Nanobody variants against an ANR family transcriptional regulator

The target is an ANR family transcriptional regulator from Pasteurellaceae.

Target sequence: MCKGRKMEMNYKELSGLAREVERAGDLSYAASVWHKAAGKAKKEANKQWAVRRAAFCERWCGRIEKEKNNDGAVVTTR

Starting nanobody, numbered sequentially along the chain: QLQLVESGGGLVQPGGSLRLSCEASGFTLSSYDIGWYRQAPGKQRELVAFIFRDGNTIYADSVKGRFTISRDNAKNTVYLQMNSLRPEDTAIYYCAALADDDYGIFAYWGKGTPVTVSS

Predicted structure:
């Protein structure tokens, strides 16, 4: 039993968090957590899934970051 | 020396409610992304709910609409309100605070509080 100390998170703990963060739309954070989940995956299928989700999040995050080039000057486009 | 202490677990009938508390000592909870995981016998620990520093929340599909996470900064405490409890919610519930500097591979864990949902 853990004694309330700092411990490494495993694949299931990280991938569950990454999935829910991604669904909530924070793609930058989701990508970071998916990469960390990939590093903890013991099964190759889980690793490849996490890598693919991280890449997806980065691709879409990059588009959002481009549109927010200047802080506070972001203008909604059509 | 982050310390997290969970409380509020117990035995409850199906359909009942419990409120879990996670009190932090040695740090300010509102400066961390913090939430709840649970571990049923023979299973891996799984996400239940998180509240982020900015106040946004997330929930696992299995608990959406039944559980609510909240934070009381004055008490340095995070709560999990669990309504409409089911036998499959039986688990040890753990409070987790993500380590800011190490993003995503470490968490500070509490000792857990057991919840049993049984008739």
């Amino acid at each position: 039993m853990c004694k309330g100390r700092k411990m490494e998170m495993n694949y299931k703990e990280l991938s569950g968090l990454a999935r829910e963060v991604e669904r909530a739309g924070d793609l930058s954070y989701a990508a970071s957590v998916w990469h960390k989940a990939a590093g903890k995956a013991k099964k190759e299928a889980n690793k490849q899934w996490a890598v693919r989700r991280a890449a997806f999040c980065e691709r879409w995050c990059g588009r959002i970051e481009k549109e927010k080039n200047n802080d506070g000057a972001v203008v909604t486009t059509r | 020396q982050l310390q997290l202490v969970e409380s509020g677990g117990g035995l409850v009938q199906p359909g009942g409610s419990l409120r879990l508390s996670c009190e932090a000592s040695g740090f300010t909870l509102s400066s961390y992304d913090i939430g709840w995981y649970r571990q049923a016998p023979g299973k891996q620990r799984e996400l239940v709910a998180f509240i982020f520093r900015d106040g946004n929340t997330i929930y696992a599909d299995s608990v959406k609409g039944r559980f609510t996470i909240s934070r009381d900064n004055a008490k340095n405490t995070v709560y999990l309100q669990m309504n409409s409890l089911r036998p499959e919610d039986t688990a040890i519930y753990y409070c987790a605070a993500l380590a800011d500097d190490d993003y995503g591979i470490f968490a500070y864990w509490g000792k857990g509080t057991p919840v049993t949902v049984s008739s």

All structures and binding effects here are computed, not measured.

1. F50P+G104Y has lower predicted affinity than the starting design, which remains the reference. In the reference, CDR2 Phe50 rests against target Leu17, and CDR3 Gly104 grazes target Lys36. The variant cannot be placed reliably on the target. Proline may disturb the strand, or tyrosine may be too bulky, but neither effect is isolated.

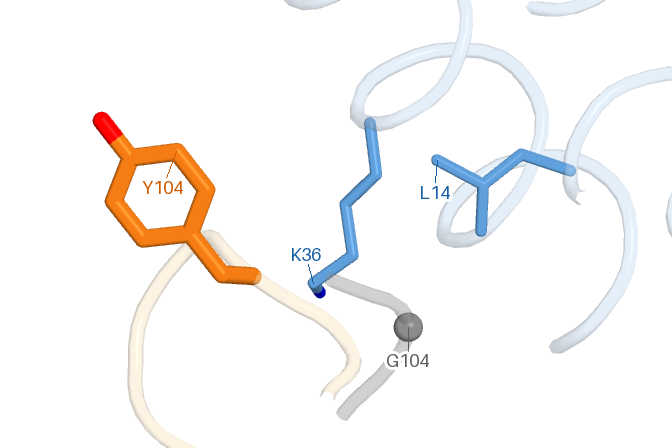
G104Y is overlaid on the earlier design's pose, with the old residue in gray, the new one in orange, and target Leu14 and Lys36 in blue. Each close-up shows one of several predicted models, with close polar atoms joined by dashes; the description keeps to bonds found in a majority of the models.

2. A99E+F106Y raises predicted affinity and becomes the reference. In CDR3, Ala99 hardly reaches target Lys6, whereas Glu99 forms a salt bridge with it. Tyr106 keeps the phenylalanine's packing against target Lys6, Met7 and Glu8 and adds a hydrogen bond to Glu8. Both suit this charged loop, and either could account for the gain.

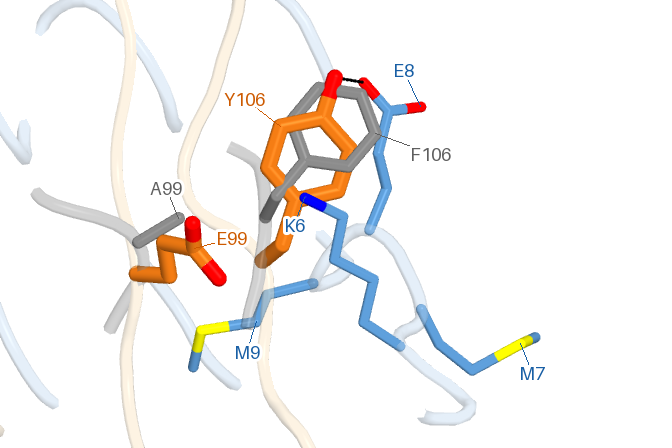
A99E+F106Y is shown with target Lys6, Met7, Glu8 and Met9.

3. With D33Y+D100L, predicted affinity is far lower. CDR1 Asp33 only brushes target Tyr29, while CDR3 Asp100 makes a salt bridge with target Lys36. Leucine cannot supply that pairing, but with no dependable model of the variant, crowding by Tyr33 is also a possible cause.

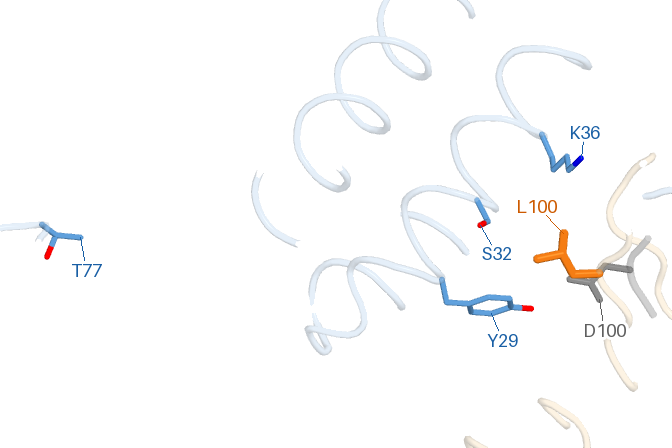
D100L is shown with target Tyr29, Ser32 and Lys36.

4. D100N leaves predicted affinity about the same and is not kept. The salt bridge to target Lys36 becomes a hydrogen bond, and binder Asp33 gains a hydrogen bond to target Tyr29. A neutral polar group of the same size apparently substitutes for the charge here.

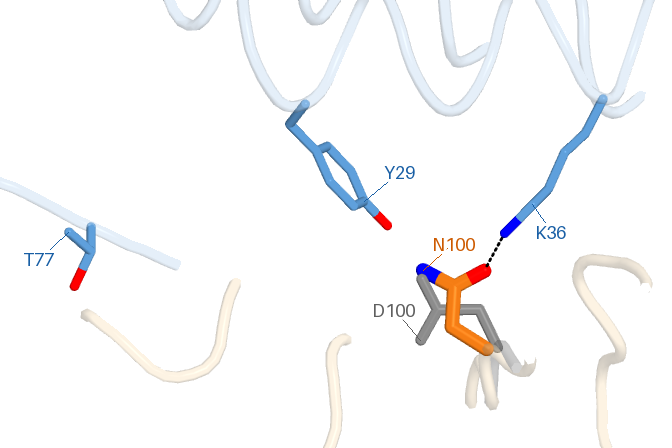
D100N appears beside target Tyr29, Lys36 and Thr77.

5. E99Y lowers predicted affinity. Tyrosine packs against target Lys6 and hydrogen-bonds to it, but gives up the salt bridge. Elsewhere, binder Phe50 gains packing with target Leu17, and binder Arg45 loses packing with target Glu13. The result suggests that Lys6 is better served by an opposite charge than by a ring.

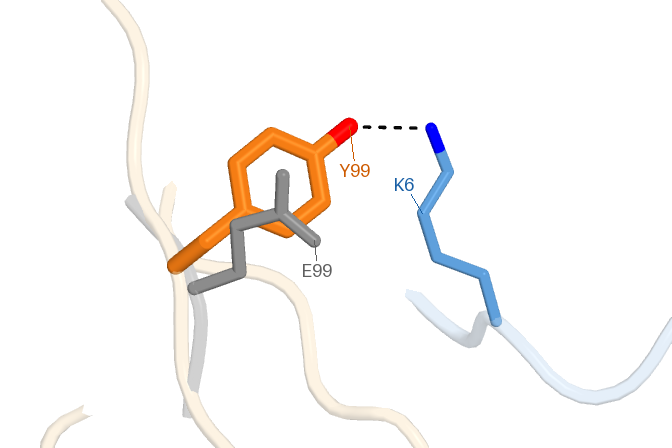
E99Y is drawn with target Lys6.

6. Predicted affinity is lower for F52E. This CDR2 position still contacts target Tyr29, but an aromatic partner gives way to a carboxylate near target Asp26, which probably repels it. Binder Tyr37 and Arg45 also lose contacts with target Glu13, and new packing against target Leu17 does not appear to compensate.

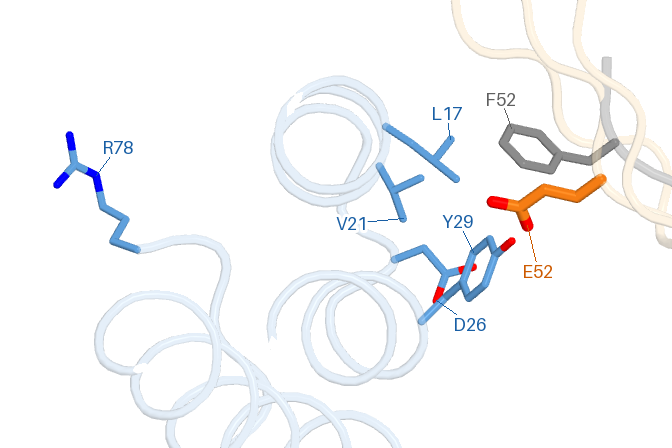
F52E is shown among target Leu17, Val21, Asp26 and Tyr29.

7. D33N gives higher predicted affinity and is carried forward. Asparagine, like aspartate, makes only slight contact with target Tyr29, so the local contacts do not explain the gain. The benefit may be indirect: binder Leu47 and Phe50 now pack against target Leu17, and binder Ile58 against target Val21.

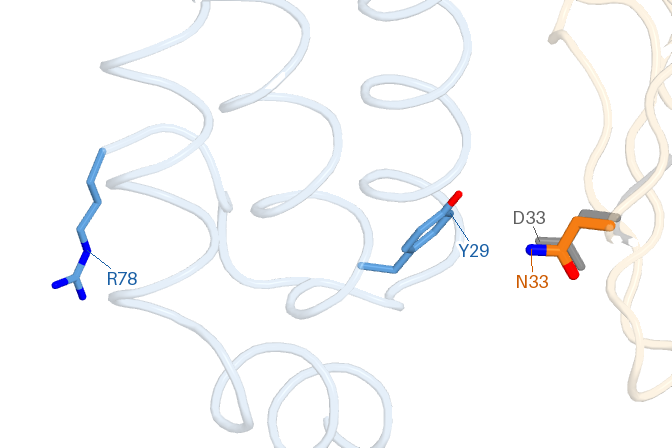
D33N appears with target Tyr29 and Arg78.

8. For A107K, predicted affinity falls. The CDR3 lysine keeps alanine's backbone hydrogen bond to target Met7 and its packing against Met9, and adds a salt bridge to target Glu13. However, framework Arg45 loses its own bridge to Glu13, and framework Tyr37 loses packing with Met9 and Glu13. The new charge seems to displace existing partners.

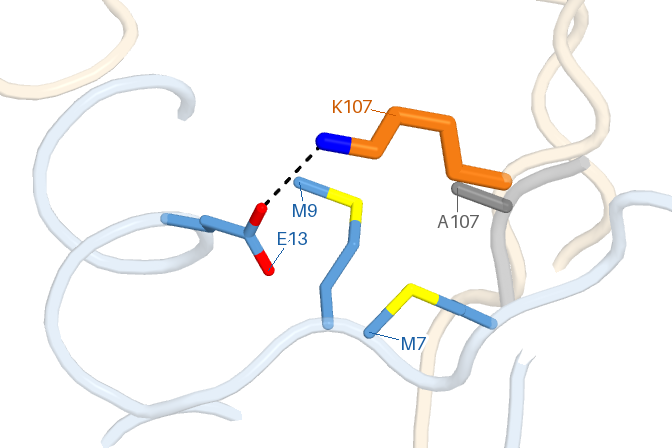
A107K is drawn with target Met7, Met9 and Glu13.

9. L98Y lowers predicted affinity sharply. Leu98 in CDR3 makes a hydrophobic contact with target Met9, and the tyrosine variant yields no trustworthy binding arrangement. The space beside Met9 is plausibly too tight for a larger, rigid ring with a polar tip.

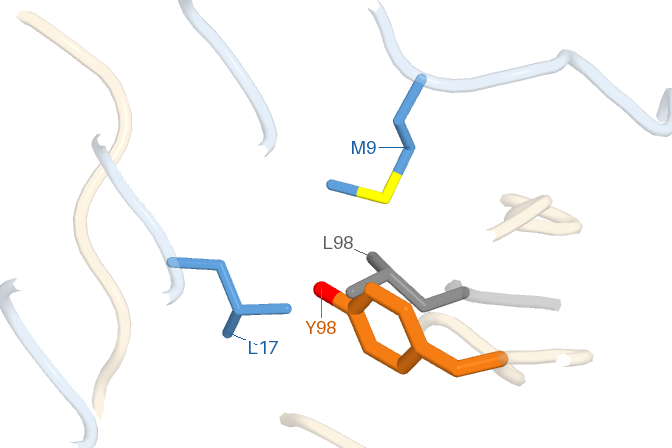
L98Y is shown beside target Met9 and Leu17.

10. I58A has lower predicted affinity than the reference. In CDR2, Ile58 spans Glu20 and Val21 on a target helix, whereas alanine reaches only Glu20. Binder Phe52 picks up contact with Val21, but this apparently does not replace the hydrophobic coverage of isoleucine.

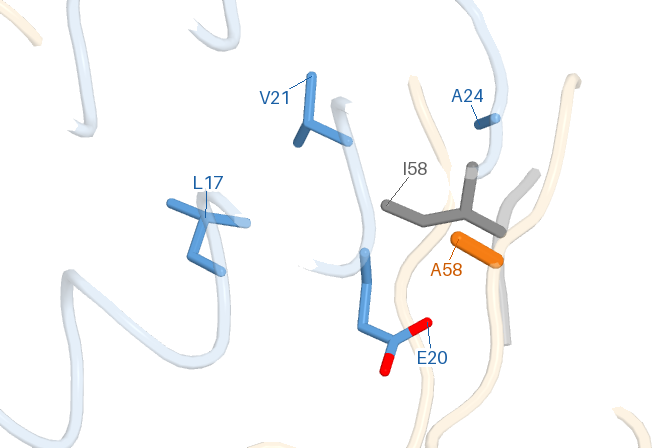
I58A appears with target Leu17, Glu20, Val21 and Ala24.

11. Y108R raises predicted affinity, making it the new reference. Tyr108 in CDR3 lies along target Gly4, Arg5 and Lys6. Arginine keeps the Lys6 packing and hydrogen-bonds to the Gly4 backbone, while framework Asp61 gains a salt bridge to target Arg19. These gains seem to outweigh placing a positive charge near Lys6.

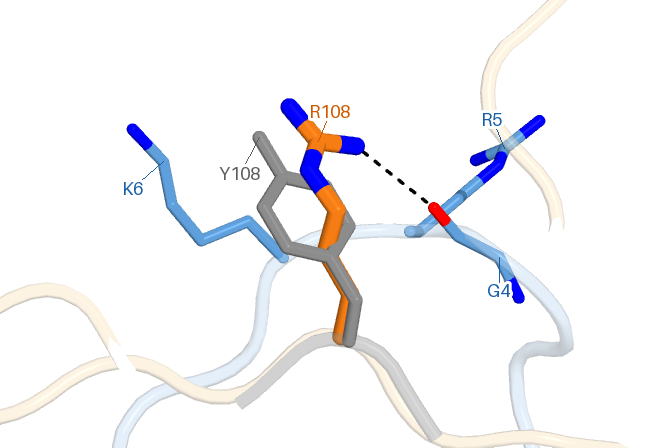
Y108R is drawn with target Gly4, Arg5 and Lys6.

12. With R108T, predicted affinity is lower. Threonine only skims target Gly4, Arg5 and Lys6, without arginine's hydrogen bond, and binder Tyr37 loses its bond to the target Glu13 backbone. Threonine is probably too short to engage this loop.

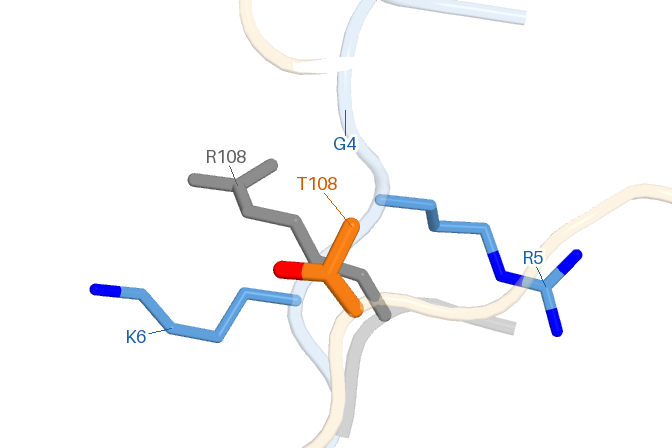
R108T is shown beside target Gly4, Arg5 and Lys6.

13. F52L+A107D gives far lower predicted affinity. In the reference, Phe52 meets target Tyr29, and Ala107 bonds to the target Met7 backbone while resting against Met9. The variant's placement is too uncertain to interpret. Losing the aromatic ring could hurt, as could putting an acid near target Met9 and Glu13.

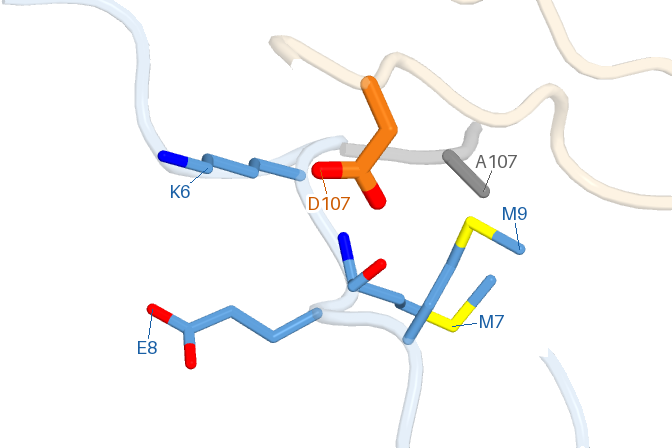
A107D appears with target Lys6, Met7, Glu8 and Met9.

14. G104D+I105V leaves predicted affinity essentially unchanged, and the reference stays. Unlike glycine, Asp104 forms a salt bridge with target Lys40, but it also brings a like charge near target Glu8. Val105 keeps the backbone bond to target Met9 and the packing with Met9 and Leu14, yet loses isoleucine's contacts with Val33 and Lys36. Binder Asp100 regains a bridge to Lys36, so gains and losses may cancel.

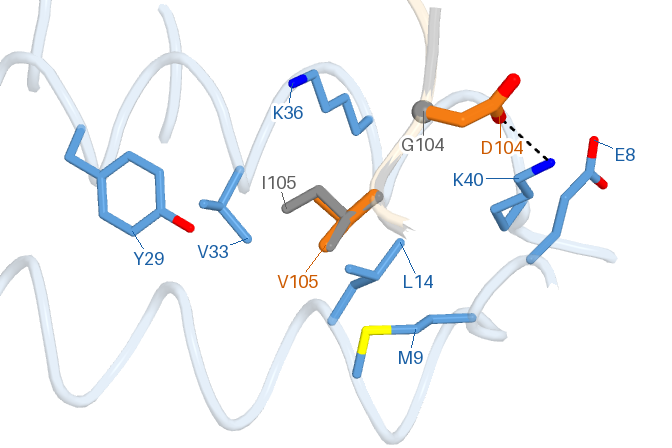
G104D+I105V is shown with target Glu8, Met9, Leu14, Val33, Lys36 and Lys40.

15. Predicted affinity is much lower for I105W. Tryptophan preserves the backbone bond to target Met9 and contacts with Leu14, Val33 and Lys36, but trades packing against Met9 for Tyr29. Binder Tyr37 also loses Met9, and binder Asp100 loses its contacts with Tyr29, although Asn33 gains a hydrogen bond there. The large ring seems to unsettle its neighbors.

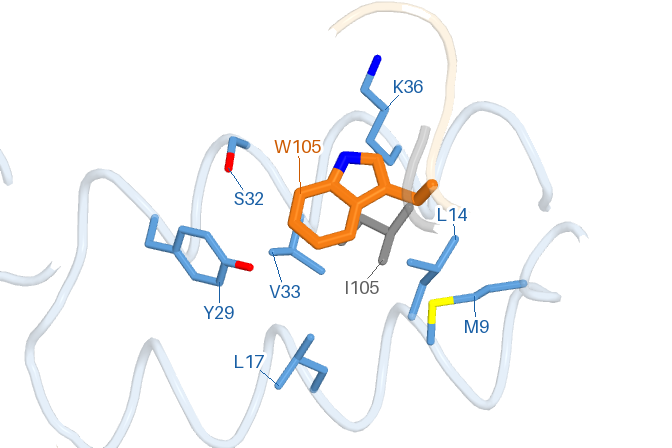
I105W is drawn among target Met9, Leu14, Tyr29, Val33 and Lys36.

16. G104T has higher predicted affinity and becomes the reference. Where glycine scarcely contacts target Glu8 and Lys36, threonine packs against Glu8. Binder Ile58 gains target Ala24 and binder Asp100 bridges to Lys36, although framework Tyr37 loses its contacts with target Met9 and Glu13. A small, neutral side chain plausibly fills the gap without repelling Glu8.

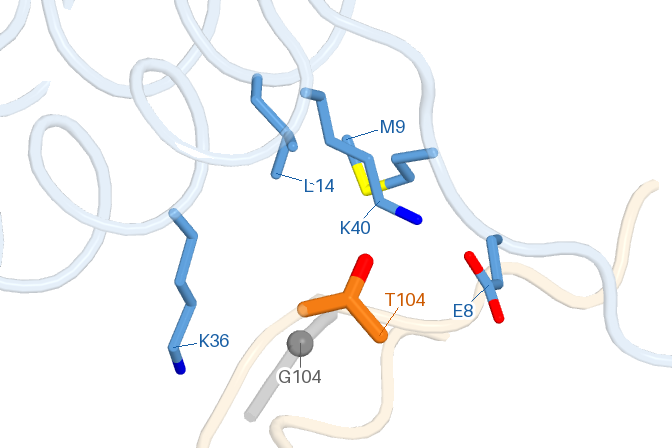
G104T appears with target Glu8, Met9, Lys36 and Lys40.

17. D100Q lowers predicted affinity. Glutamine keeps a hydrogen bond to target Tyr29 but loses aspartate's packing there and its salt bridge to target Lys36. The backbone of binder Asp101 also loses its bond to Lys36. Since neutral asparagine is tolerated in an earlier reference, the extra length may matter more than the missing charge.

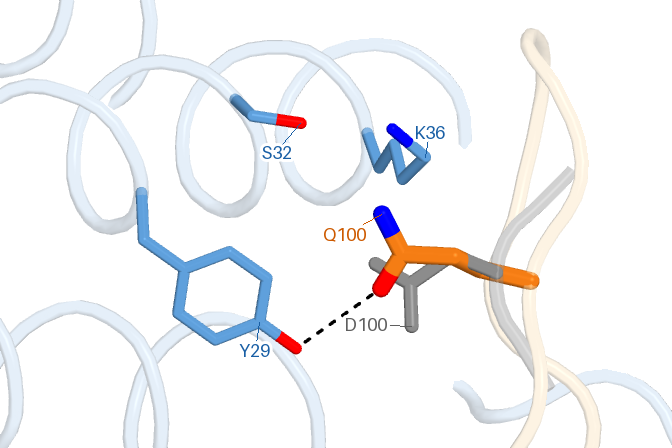
D100Q is shown with target Tyr29, Ser32 and Lys36.

18. Y103W makes no appreciable difference to predicted affinity and is not kept. Either ring at this CDR3 position only grazes target Lys36, suggesting that the side chain contributes little to the interface.

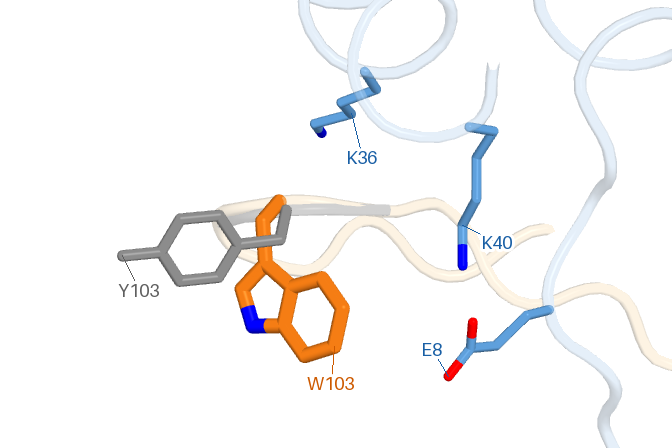
Y103W is drawn with target Glu8, Lys36 and Lys40.

The best design overall is variant 16, which carries D33N+A99E+G104T+F106Y+Y108R. Its predicted affinity is far higher than that of the start, and its interface is modelled with confidence.

Final sequence: QLQLVESGGGLVQPGGSLRLSCEASGFTLSSYNIGWYRQAPGKQRELVAFIFRDGNTIYADSVKGRFTISRDNAKNTVYLQMNSLRPEDTAIYYCAALEDDDYTIYARWGKGTPVTVSS

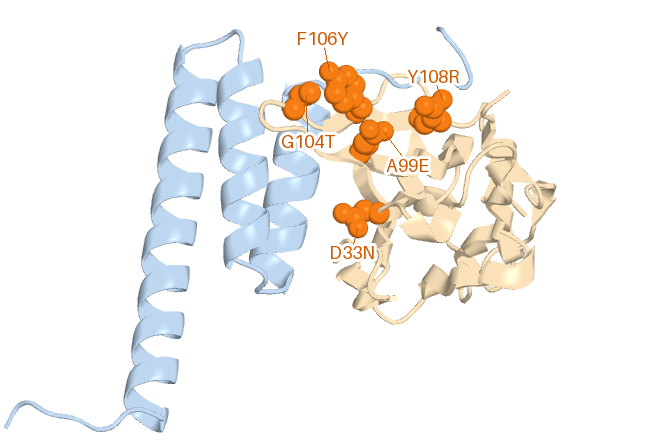
The whole final complex has the target in pale blue and the binder in pale orange, with side chains that differ from the start as orange spheres.

The predictions favor a CDR3 that runs along the target's N-terminal loop, with binder Ile105 and Ala107 making backbone hydrogen bonds to target Met9 and Met7. Around Met9, they prefer modest aliphatic side chains: Leu98, Ile105 and Ala107. The polar parts of the loop suit an acid at binder position 99 for target Lys6, threonine at 104 against Glu8, and arginine at 108 to reach the Gly4 backbone. Binder Tyr106 also fits here, though its contribution is never isolated.

On the target helices, the predictions favor hydrophobic cover from binder Leu47, Phe50 and Ile58 over target Leu17, Val21 and Ala24, and an aromatic ring at 52 against target Tyr29. Binder position 100 suits a short polar residue near target Tyr29 and Lys36, and position 33 does better with asparagine than aspartate. Framework Arg45 and Asp61 add salt bridges to target Glu13 and Arg23.

The predictions argue against large rings at binder positions 98 and 105, an acid at 52, shortening at 58 or 108, and lengthening at 100. They also disfavor charge at 107, where even a new salt bridge comes at the cost of existing contacts.